The surface our binder covers is made of a strand near the start of the target chain, a short loop, and the helix that follows. The target is a histidine kinase/HSP90-like ATPase domain-containing protein from Nocardiopsaceae, possibly just one domain of it, and the binder is a nanobody. All structures and binding effects here come from computation, not experiment.

Target sequence: MNESLTVPASAAMVPVVRHGVAALLAGFDRVDDAELIASELVTSAVRASTGAITVGVTDTGTVRIKVTDQRGHRPRRAGDFAVDEDAPDGLGLCSTLADAMGATCFRSGDYTTWAELSPGPALH

Starting nanobody: QVQLQESGGGLVQAGGSLRLSCAASGNLSSLFFEGWYRQAPGKEREFVAGIFSSGDTEYADSVKGRFTISRDNAKNTVYLQMNSLKPEDTAVYYCAVYLIKRSSDSGPGLYWGQGTQVTVSS

Computed backbone of the complex, before any changes:
Amino acid sequence: MNESLTVPASAAMVPVVRHGVAALLAGFDRVDDAELIASELVTSAVRASTGAITVGVTDTGTVRIKVTDQRGHRPRRAGDFAVDEDAPDGLGLCSTLADAMGATCFRSGDYTTWAELSPGPALH
Amino acid sequence: QVQLQESGGGLVQAGGSLRLSCAASGNLSSLFFEGWYRQAPGKEREFVAGIFSSGDTEYADSVKGRFTISRDNAKNTVYLQMNSLKPEDTAVYYCAVYLIKRSSDSGPGLYWGQGTQVTVSS
Repeated sequence: MNESLTVPASAAMVPVVRHGVAALLAGFDRVDDAELIASELVTSAVRASTGAITVGVTDTGTVRIKVTDQRGHRPRRAGDFAVDEDAPDGLGLCSTLADAMGATCFRSGDYTTWAELSPGPALH
Repeated sequence: QVQLQESGGGLVQAGGSLRLSCAASGNLSSLFFEGWYRQAPGKEREFVAGIFSSGDTEYADSVKGRFTISRDNAKNTVYLQMNSLKPEDTAVYYCAVYLIKRSSDSGPGLYWGQGTQVTVSS
């Protein structure tokens, strides 16, 4: 599965994104974690950008949630993209819940943050 | 490709009512959410109300209890019933359609209508 939803940069869209993630990941044992991660990533994107936000969900046995916004943080060097190694510092909930996360800025001004979730044992 | 046709805007006195319509056509098979936004002069576009394909609804706090969103699935039309209108509700109202997209799909995942003017006089 590889699907996405695009929303305006508005805090009112956080419930819309959570609803979409829950629908796309129906049956995933960590769907509640995925919703919280998506909420934090979209909230961060809304604060950083006024452009449209795209939320992508992939499931290949590992779930990845990807949020792209238009914050305009372009790579300093020649090249089409750069990894933002400082992104985890501002996303404490994602860091706690996700198995992996990262971020990339692009020459277009697009900025993508992603988090991965593997199916887990019973939570306790 | 999706096309949106808004209607029902106009001039009304405070305390009055209007009903906006947004008729959608085109490929709607991945429709997820439909909403109304508004933009007053000198202000940012803001969310008003929306309805999920499931039938669940969302409202901005400023319109709760006064506005009601509904959908006629047979006509692919969303309605915004606006009651107890205030001068502060004066704006251009935009319909928006949100699609779930696969990576292979062309075209945008978010479509906007052209807008319809609502003017509430005191």

Numbering is sequential along each chain, with no antibody scheme. The nanobody's CDR3 runs along the target's strand, Asn2 to Val7, and framework aromatics meet the target's Pro8, Ala12 and Met13. CDR1 and CDR2 face the helix around Val16 and His19. Mutations are always in the nanobody, and each mutant is compared with the reference, the best design so far.

We begin with Ser54Gln, Ile100Val and Lys101Asp, which are predicted to destabilize the complex severely. In the reference, Ile100 rests against the target's Glu3 and Leu5, Lys101 hydrogen-bonds to Ser4 backbone to backbone, and Ser54 grazes His19. The mutant has no reliable placement, so we cannot say which change is responsible.

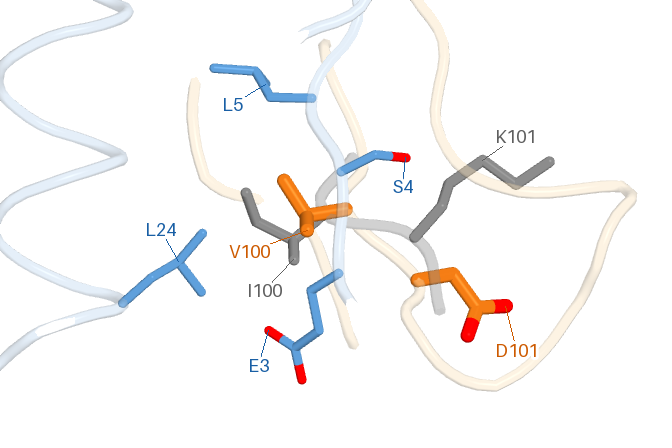
Ile100Val and Lys101Asp, overlaid on the earlier pose near the target's Glu3, Ser4 and Leu5, with old side chains gray, new ones orange and target residues blue. Here and below, any dashes link polar atoms that lie close in one sampled model; a bond that most other predictions lack is treated as absent in the text.

With Ile100Ala, Arg102Lys and Ser103Leu, predicted binding is sharply reduced. The original residues line the target's strand, Arg102 against Glu3 and Ser103 hydrogen-bonded to Asn2. Alanine offers less nonpolar surface than isoleucine, and leucine lacks serine's hydroxyl. Either might matter, but the mutant's pose is too uncertain to tell.

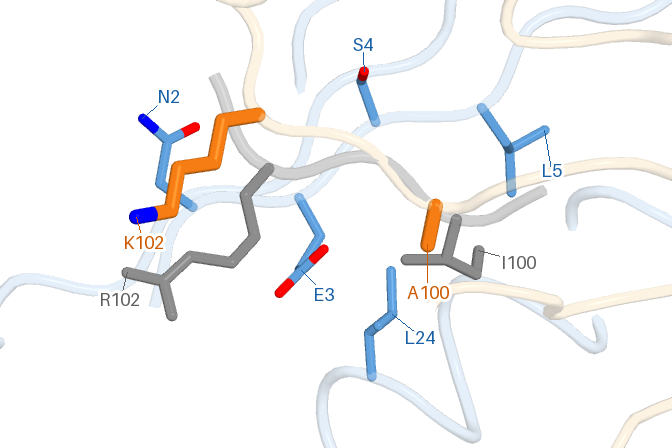
Ile100Ala and Arg102Lys beside the target's Asn2, Glu3 and Leu5.

Ser54Thr, Leu99Ile and Ser103Asp give a mutant that is far inferior by the score, with no dependable binding mode. Ser54 and Leu99 only brush the target, whereas Ser103 bonds to Asn2. An aspartate there might be unwelcome near the target's acidic Glu3, though that is conjecture.

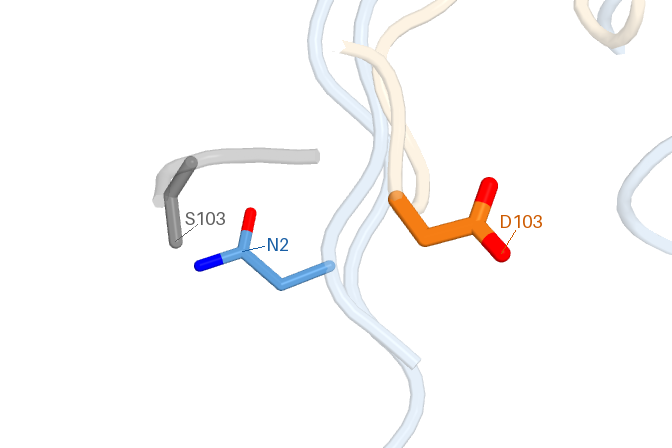
Ser103Asp, overlaid on the earlier pose, with the target's Asn2.

The combination of Phe52Val, Ile100Thr and Arg102Leu is predicted to be highly damaging. It removes the ring that lies on the target's Val16 and His19, puts a polar group beside Leu5, and takes a positive charge away from Glu3. Both helix and strand contacts may suffer, but no credible pose emerges to show it.

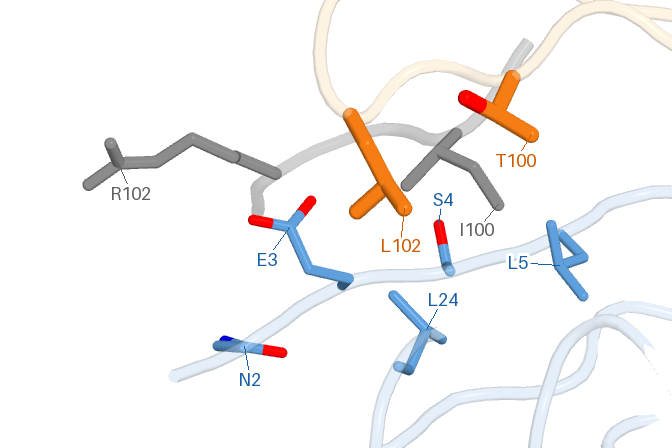
Ile100Thr and Arg102Leu near the target's Glu3, Leu5 and Leu24.

Next come Glu58Leu, Leu99Phe and Lys101Leu, and predicted binding is improved. Where Glu58 hardly reached the target's Pro15, leucine sits against it, a natural pairing of nonpolar groups. Phe99 stays peripheral, and Leu101 keeps the main-chain bond to Ser4. Nearby, Ile100 trades the target's Leu5 for Leu24, and Ser103 loses a hydrogen bond to Asn2 while keeping its backbone pairing. The Pro15 contact is a plausible source of the gain, but the mutations share the credit, and all three enter the reference.

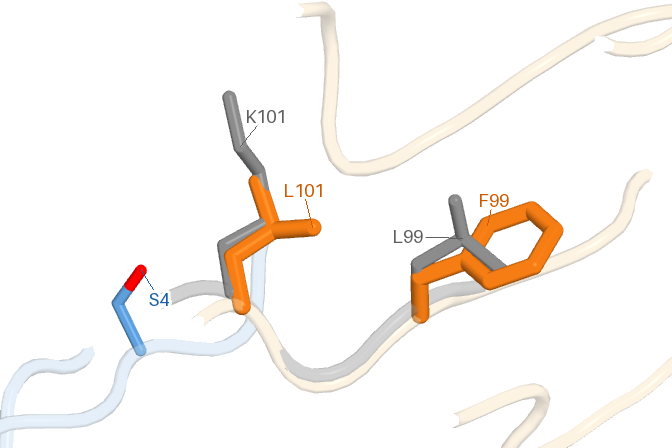
Lys101Leu and Leu99Phe with the target's Ser4.

Adding Ser54Asp and Ser106Thr is predicted to stabilize the complex. Ser54 only skimmed the target's His19, but Asp54 hydrogen-bonds to it, and neighboring Asp56 now leans on the same histidine. A carboxylate is a good acceptor for an imidazole NH. Residue 106 has no lasting target contact before or after, so Asp54 is the likelier contributor. We carry both forward.

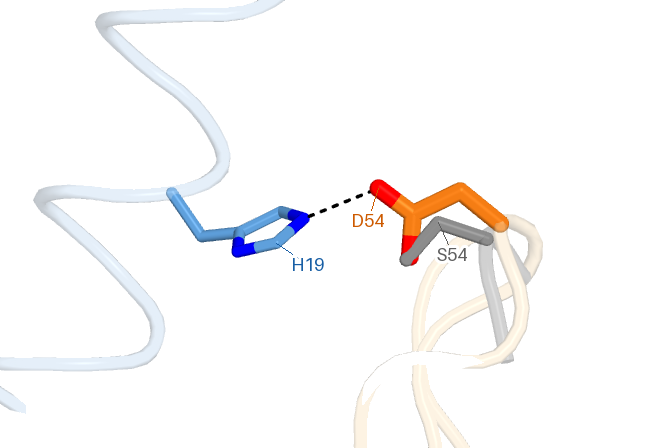
Ser54Asp beside the target's His19.

The mutant with Tyr98Asn and Leu101Pro is inferior by the score. Tyr98 covered the target's Val7, Pro8 and Met13, and asparagine exchanges that for a hydrogen bond to the backbone of Thr6. Proline, which has no backbone NH, loses the pairing with Ser4. Further along, Arg102 lets go of Glu3 and Ser103 of Asn2, although Leu110 picks up Thr6. It looks as if CDR3 is peeling off the strand.

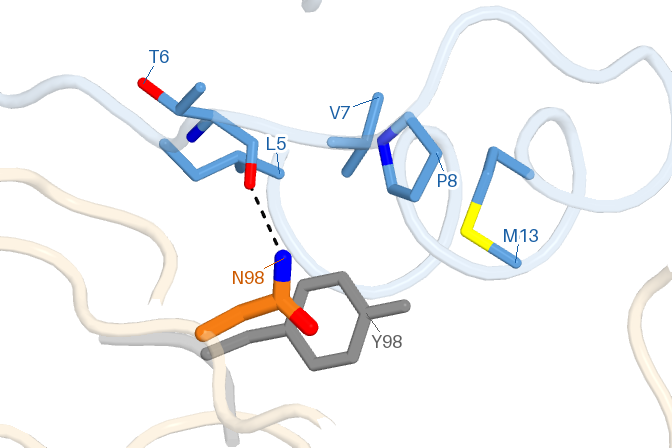
Tyr98Asn among the target's Thr6, Val7, Pro8 and Met13.

Phe32Leu, Leu58Tyr and Ser103Gln together are predicted to destabilize the complex strongly. Leu32 keeps the target's Leu5 and Gly20 but loses His19. Elsewhere the interface seems richer: Tyr58 retains Pro15 and reaches Ala12, bonding to its backbone, Gln103 adds a hydrogen bond to Asn2, and Ile100 regains Leu5. These contacts do not explain so large a drop, and they warn us that added hydrogen bonds need not mean a better design.

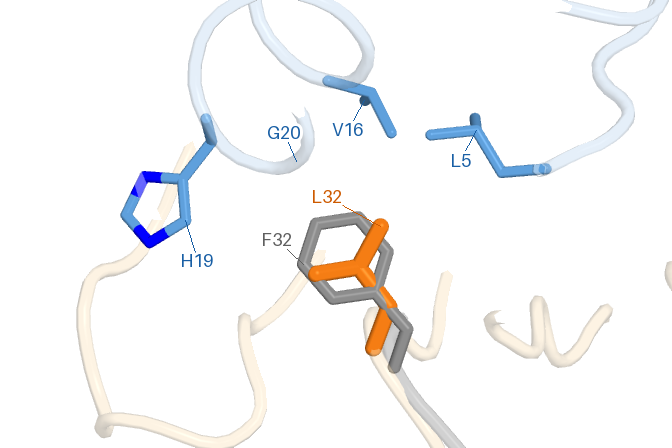
Phe32Leu with the target's Leu5, Val16, His19 and Gly20.

Taken alone, Phe32Leu is predicted to be damaging. Again the target's His19 is lost while Leu5 and Gly20 remain. In this setting the flat ring appears to span strand and helix better than leucine does. The drop is smaller than in the triple mutant, suggesting that Leu58Tyr, Ser103Gln or both added to the cost there.

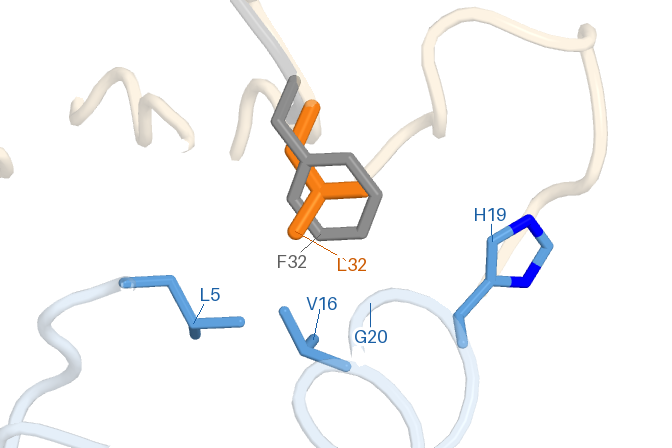
Phe32Leu alone, facing the target's Leu5, His19 and Gly20.

For Asp56Tyr, Tyr98Trp and Gly109Asp, predicted binding is greatly reduced. Asp56 lay against the target's His19, Tyr98 against Val7, Pro8 and Met13, and Gly109 just beside Thr6. Every replacement is larger, so crowding is possible, but without a trustworthy pose we cannot locate it.

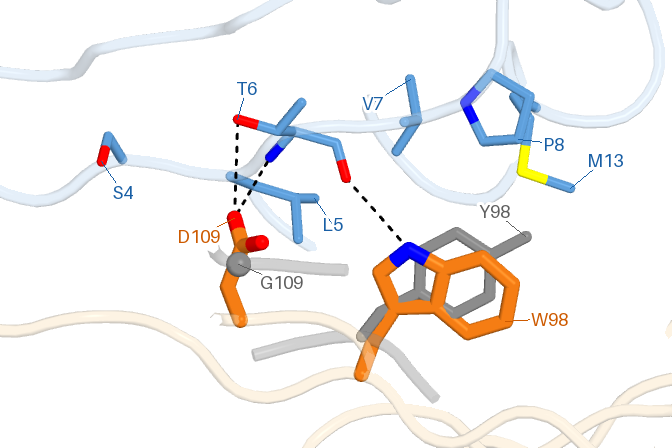
Tyr98Trp and Gly109Asp near the target's Thr6, Val7, Pro8 and Met13.

Phe52Ile with Arg102Met is far inferior by the score. Yet Ile52 still meets the target's Val16 and His19, and Met102 still meets Glu3. Phe32 gains Val16 and Asp56 a hydrogen bond to His19, while Leu110 loses Val7. The contacts leave the decline largely unexplained. Losing the ring beside the histidine, or the positive charge beside the glutamate, may be costly even when the partners stay the same.

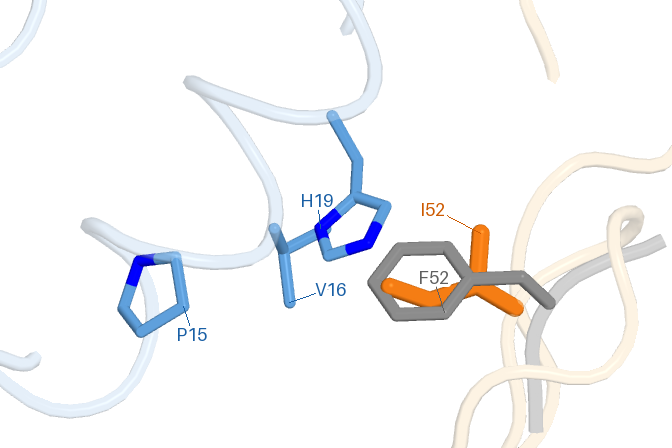
Phe52Ile against the target's Pro15, Val16 and His19.

The single mutation Tyr98Ile is predicted to be advantageous. Tyrosine reached across the target's Val7, Pro8 and Met13, whereas isoleucine settles on Leu5 and Val7, and Leu110 shifts from Val7 to Thr6. A compact, branched hydrophobe probably fits these aliphatic strand residues better. That reading is consistent with the polar asparagine and bulky tryptophan mutants, although both had other changes. Ile98 joins the reference.

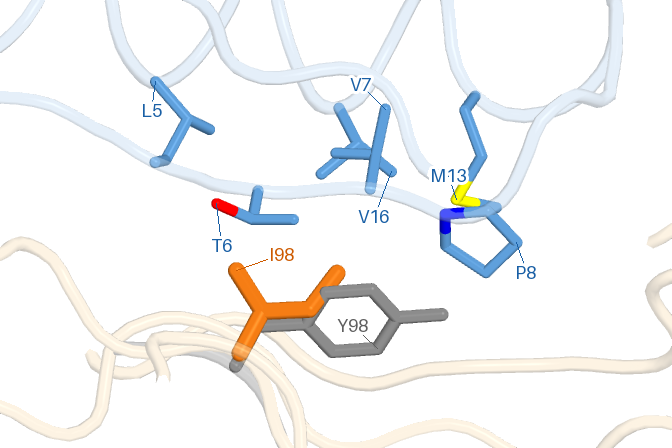
Tyr98Ile with the target's Leu5, Val7, Pro8 and Met13.

On this background, Phe32Leu and Leu101Lys leave predicted binding essentially unchanged. Leu32 holds only the target's Gly20, giving up Leu5 and His19. Lys101 keeps the Ser4 bond, as a main-chain interaction allows. Why is Phe32Leu tolerated now? Ile98 may compensate by covering Leu5, or the lysine may offset a loss, and this mutant cannot separate the two. The reference stays.

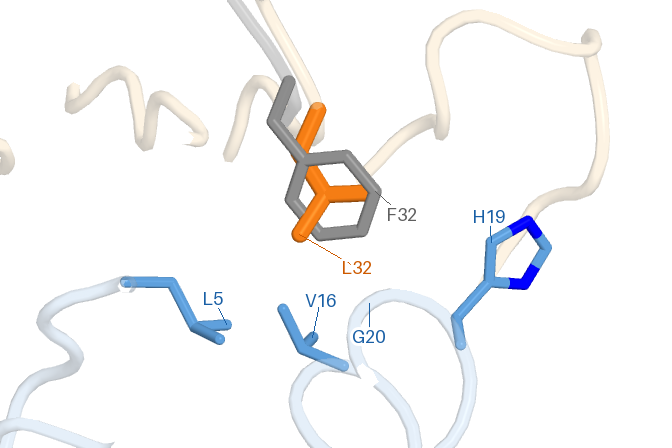
Phe32Leu near the target's Leu5, His19 and Gly20.

Phe32Met, Phe52Ile and Ile98Val are predicted to destabilize the complex. Met32 keeps the target's His19 and Gly20 but drops Leu5. Ile52 adds Pro15 to its partners, and Val98 stays on Leu5 and Val7. Around them, Arg102 forms a salt bridge with Glu3, Phe33 reaches Met13 and Asp54 presses on His19, while Asp56 leaves His19 and Ile100 leaves Glu3. Replacing both rings and shortening residue 98 may make for a looser fit overall.

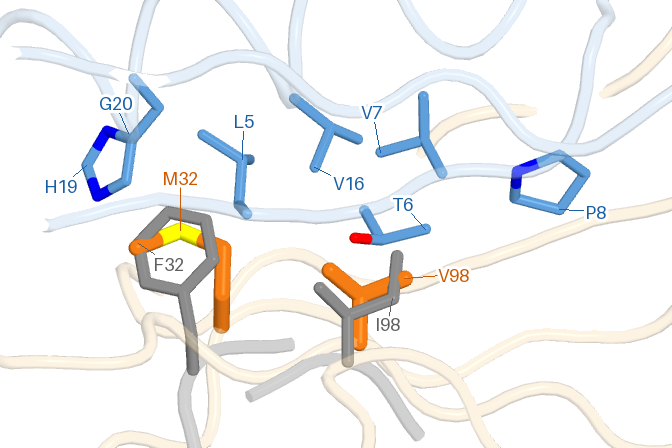
Ile98Val and Phe32Met with the target's Leu5, Val7, His19 and Gly20.

Asp54Glu, Leu58Met and Leu110Ile are predicted to be tolerated, with no clear gain. Glu54 preserves the hydrogen bond to the target's His19 and also lies against it, Met58 moves from Pro15 to Val16, and Ile110 remains on Thr6 and Pro8. Asp56 loses His19 and Ile98 loses Leu5. Each replacement keeps its chemical character, which probably explains the tie. We keep the reference.

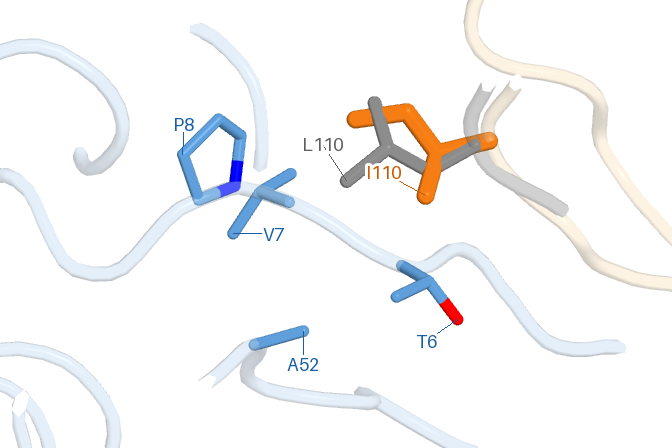
Leu110Ile beside the target's Thr6, Val7 and Pro8.

With Phe52Gly, Asp56Gly and Ile100Ala, predicted binding is drastically reduced. Phe52 covered the target's Val16 and His19, and Asp56 adjoined His19, but the glycines scarcely reach that histidine. Ala100 gives up Glu3 and Leu24 for a faint touch on Leu5, which Ile98 no longer contacts. Removing so much side chain likely leaves gaps over both helix and strand.

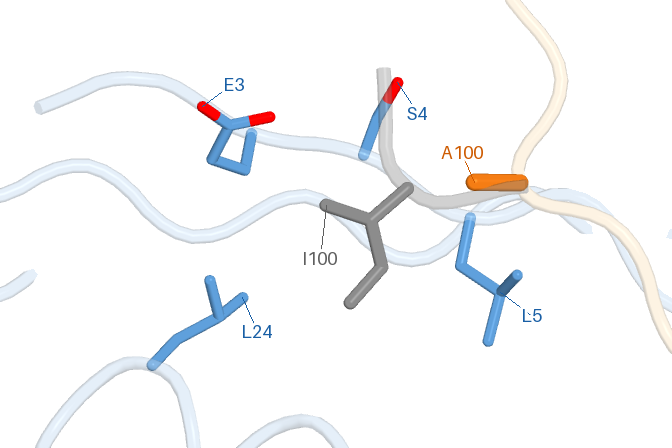
Ile100Ala near the target's Glu3, Leu5 and Leu24.

Phe52Tyr is about level with the reference by the score. The ring still lies on the target's Val16 and His19, and the tyrosine adds a hydrogen bond to the backbone of Pro15. That bond may only repay the cost of taking the hydroxyl out of water. Phenylalanine stays.

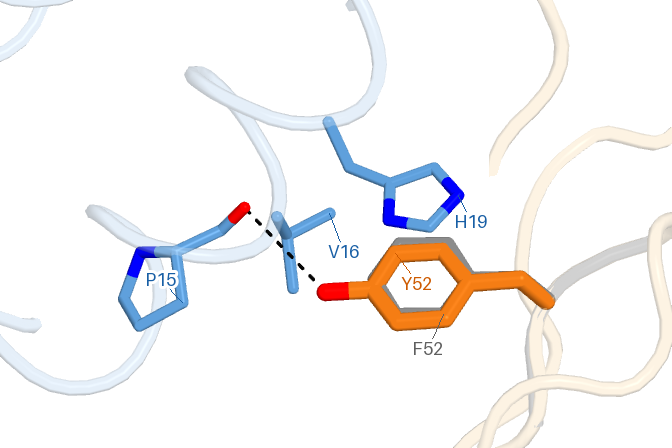
Phe52Tyr with the target's Pro15, Val16 and His19.

The best design therefore carries Ser54Asp, Glu58Leu, Tyr98Ile, Leu99Phe, Lys101Leu and Ser106Thr. It is far superior to the starting nanobody by the score, and its interface is predicted with confidence.

Final nanobody: QVQLQESGGGLVQAGGSLRLSCAASGNLSSLFFEGWYRQAPGKEREFVAGIFSDGDTLYADSVKGRFTISRDNAKNTVYLQMNSLKPEDTAVYYCAVIFILRSSDTGPGLYWGQGTQVTVSS

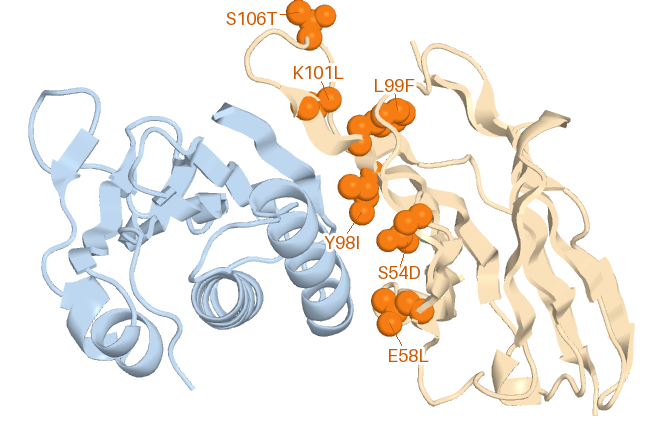
The final complex, with the target pale blue, the binder pale orange and side chains that differ from the start as orange spheres.

So what does this target want? Along its strand, the predictions favor a CDR3 whose residues 101 and 103 pair through their backbones with the target's Ser4 and Asn2. Leucine or lysine preserves that pairing at 101. They favor isoleucine at 98, on Leu5 and Val7, and keeping Ile100, Arg102 and Ser103, although those three were never changed alone. Leucine or isoleucine at 110 covers Thr6 and Pro8, and the untested framework residues Tyr37, Phe47 and Trp112 cover Pro8, Ala12 and Met13 between them.

Over the helix, the predictions favor phenylalanine or tyrosine at binder position 52, against the target's Val16 and His19, an acidic residue at 54 to bond with His19, and a nonpolar, nonaromatic one at 58 near Pro15. Phenylalanine is the safer choice at 32, though its advantage depends on context. They argue against proline at 101, asparagine or tryptophan at 98, and smaller side chains at 52 and 100, with the caution that each of these was seen only alongside other mutations.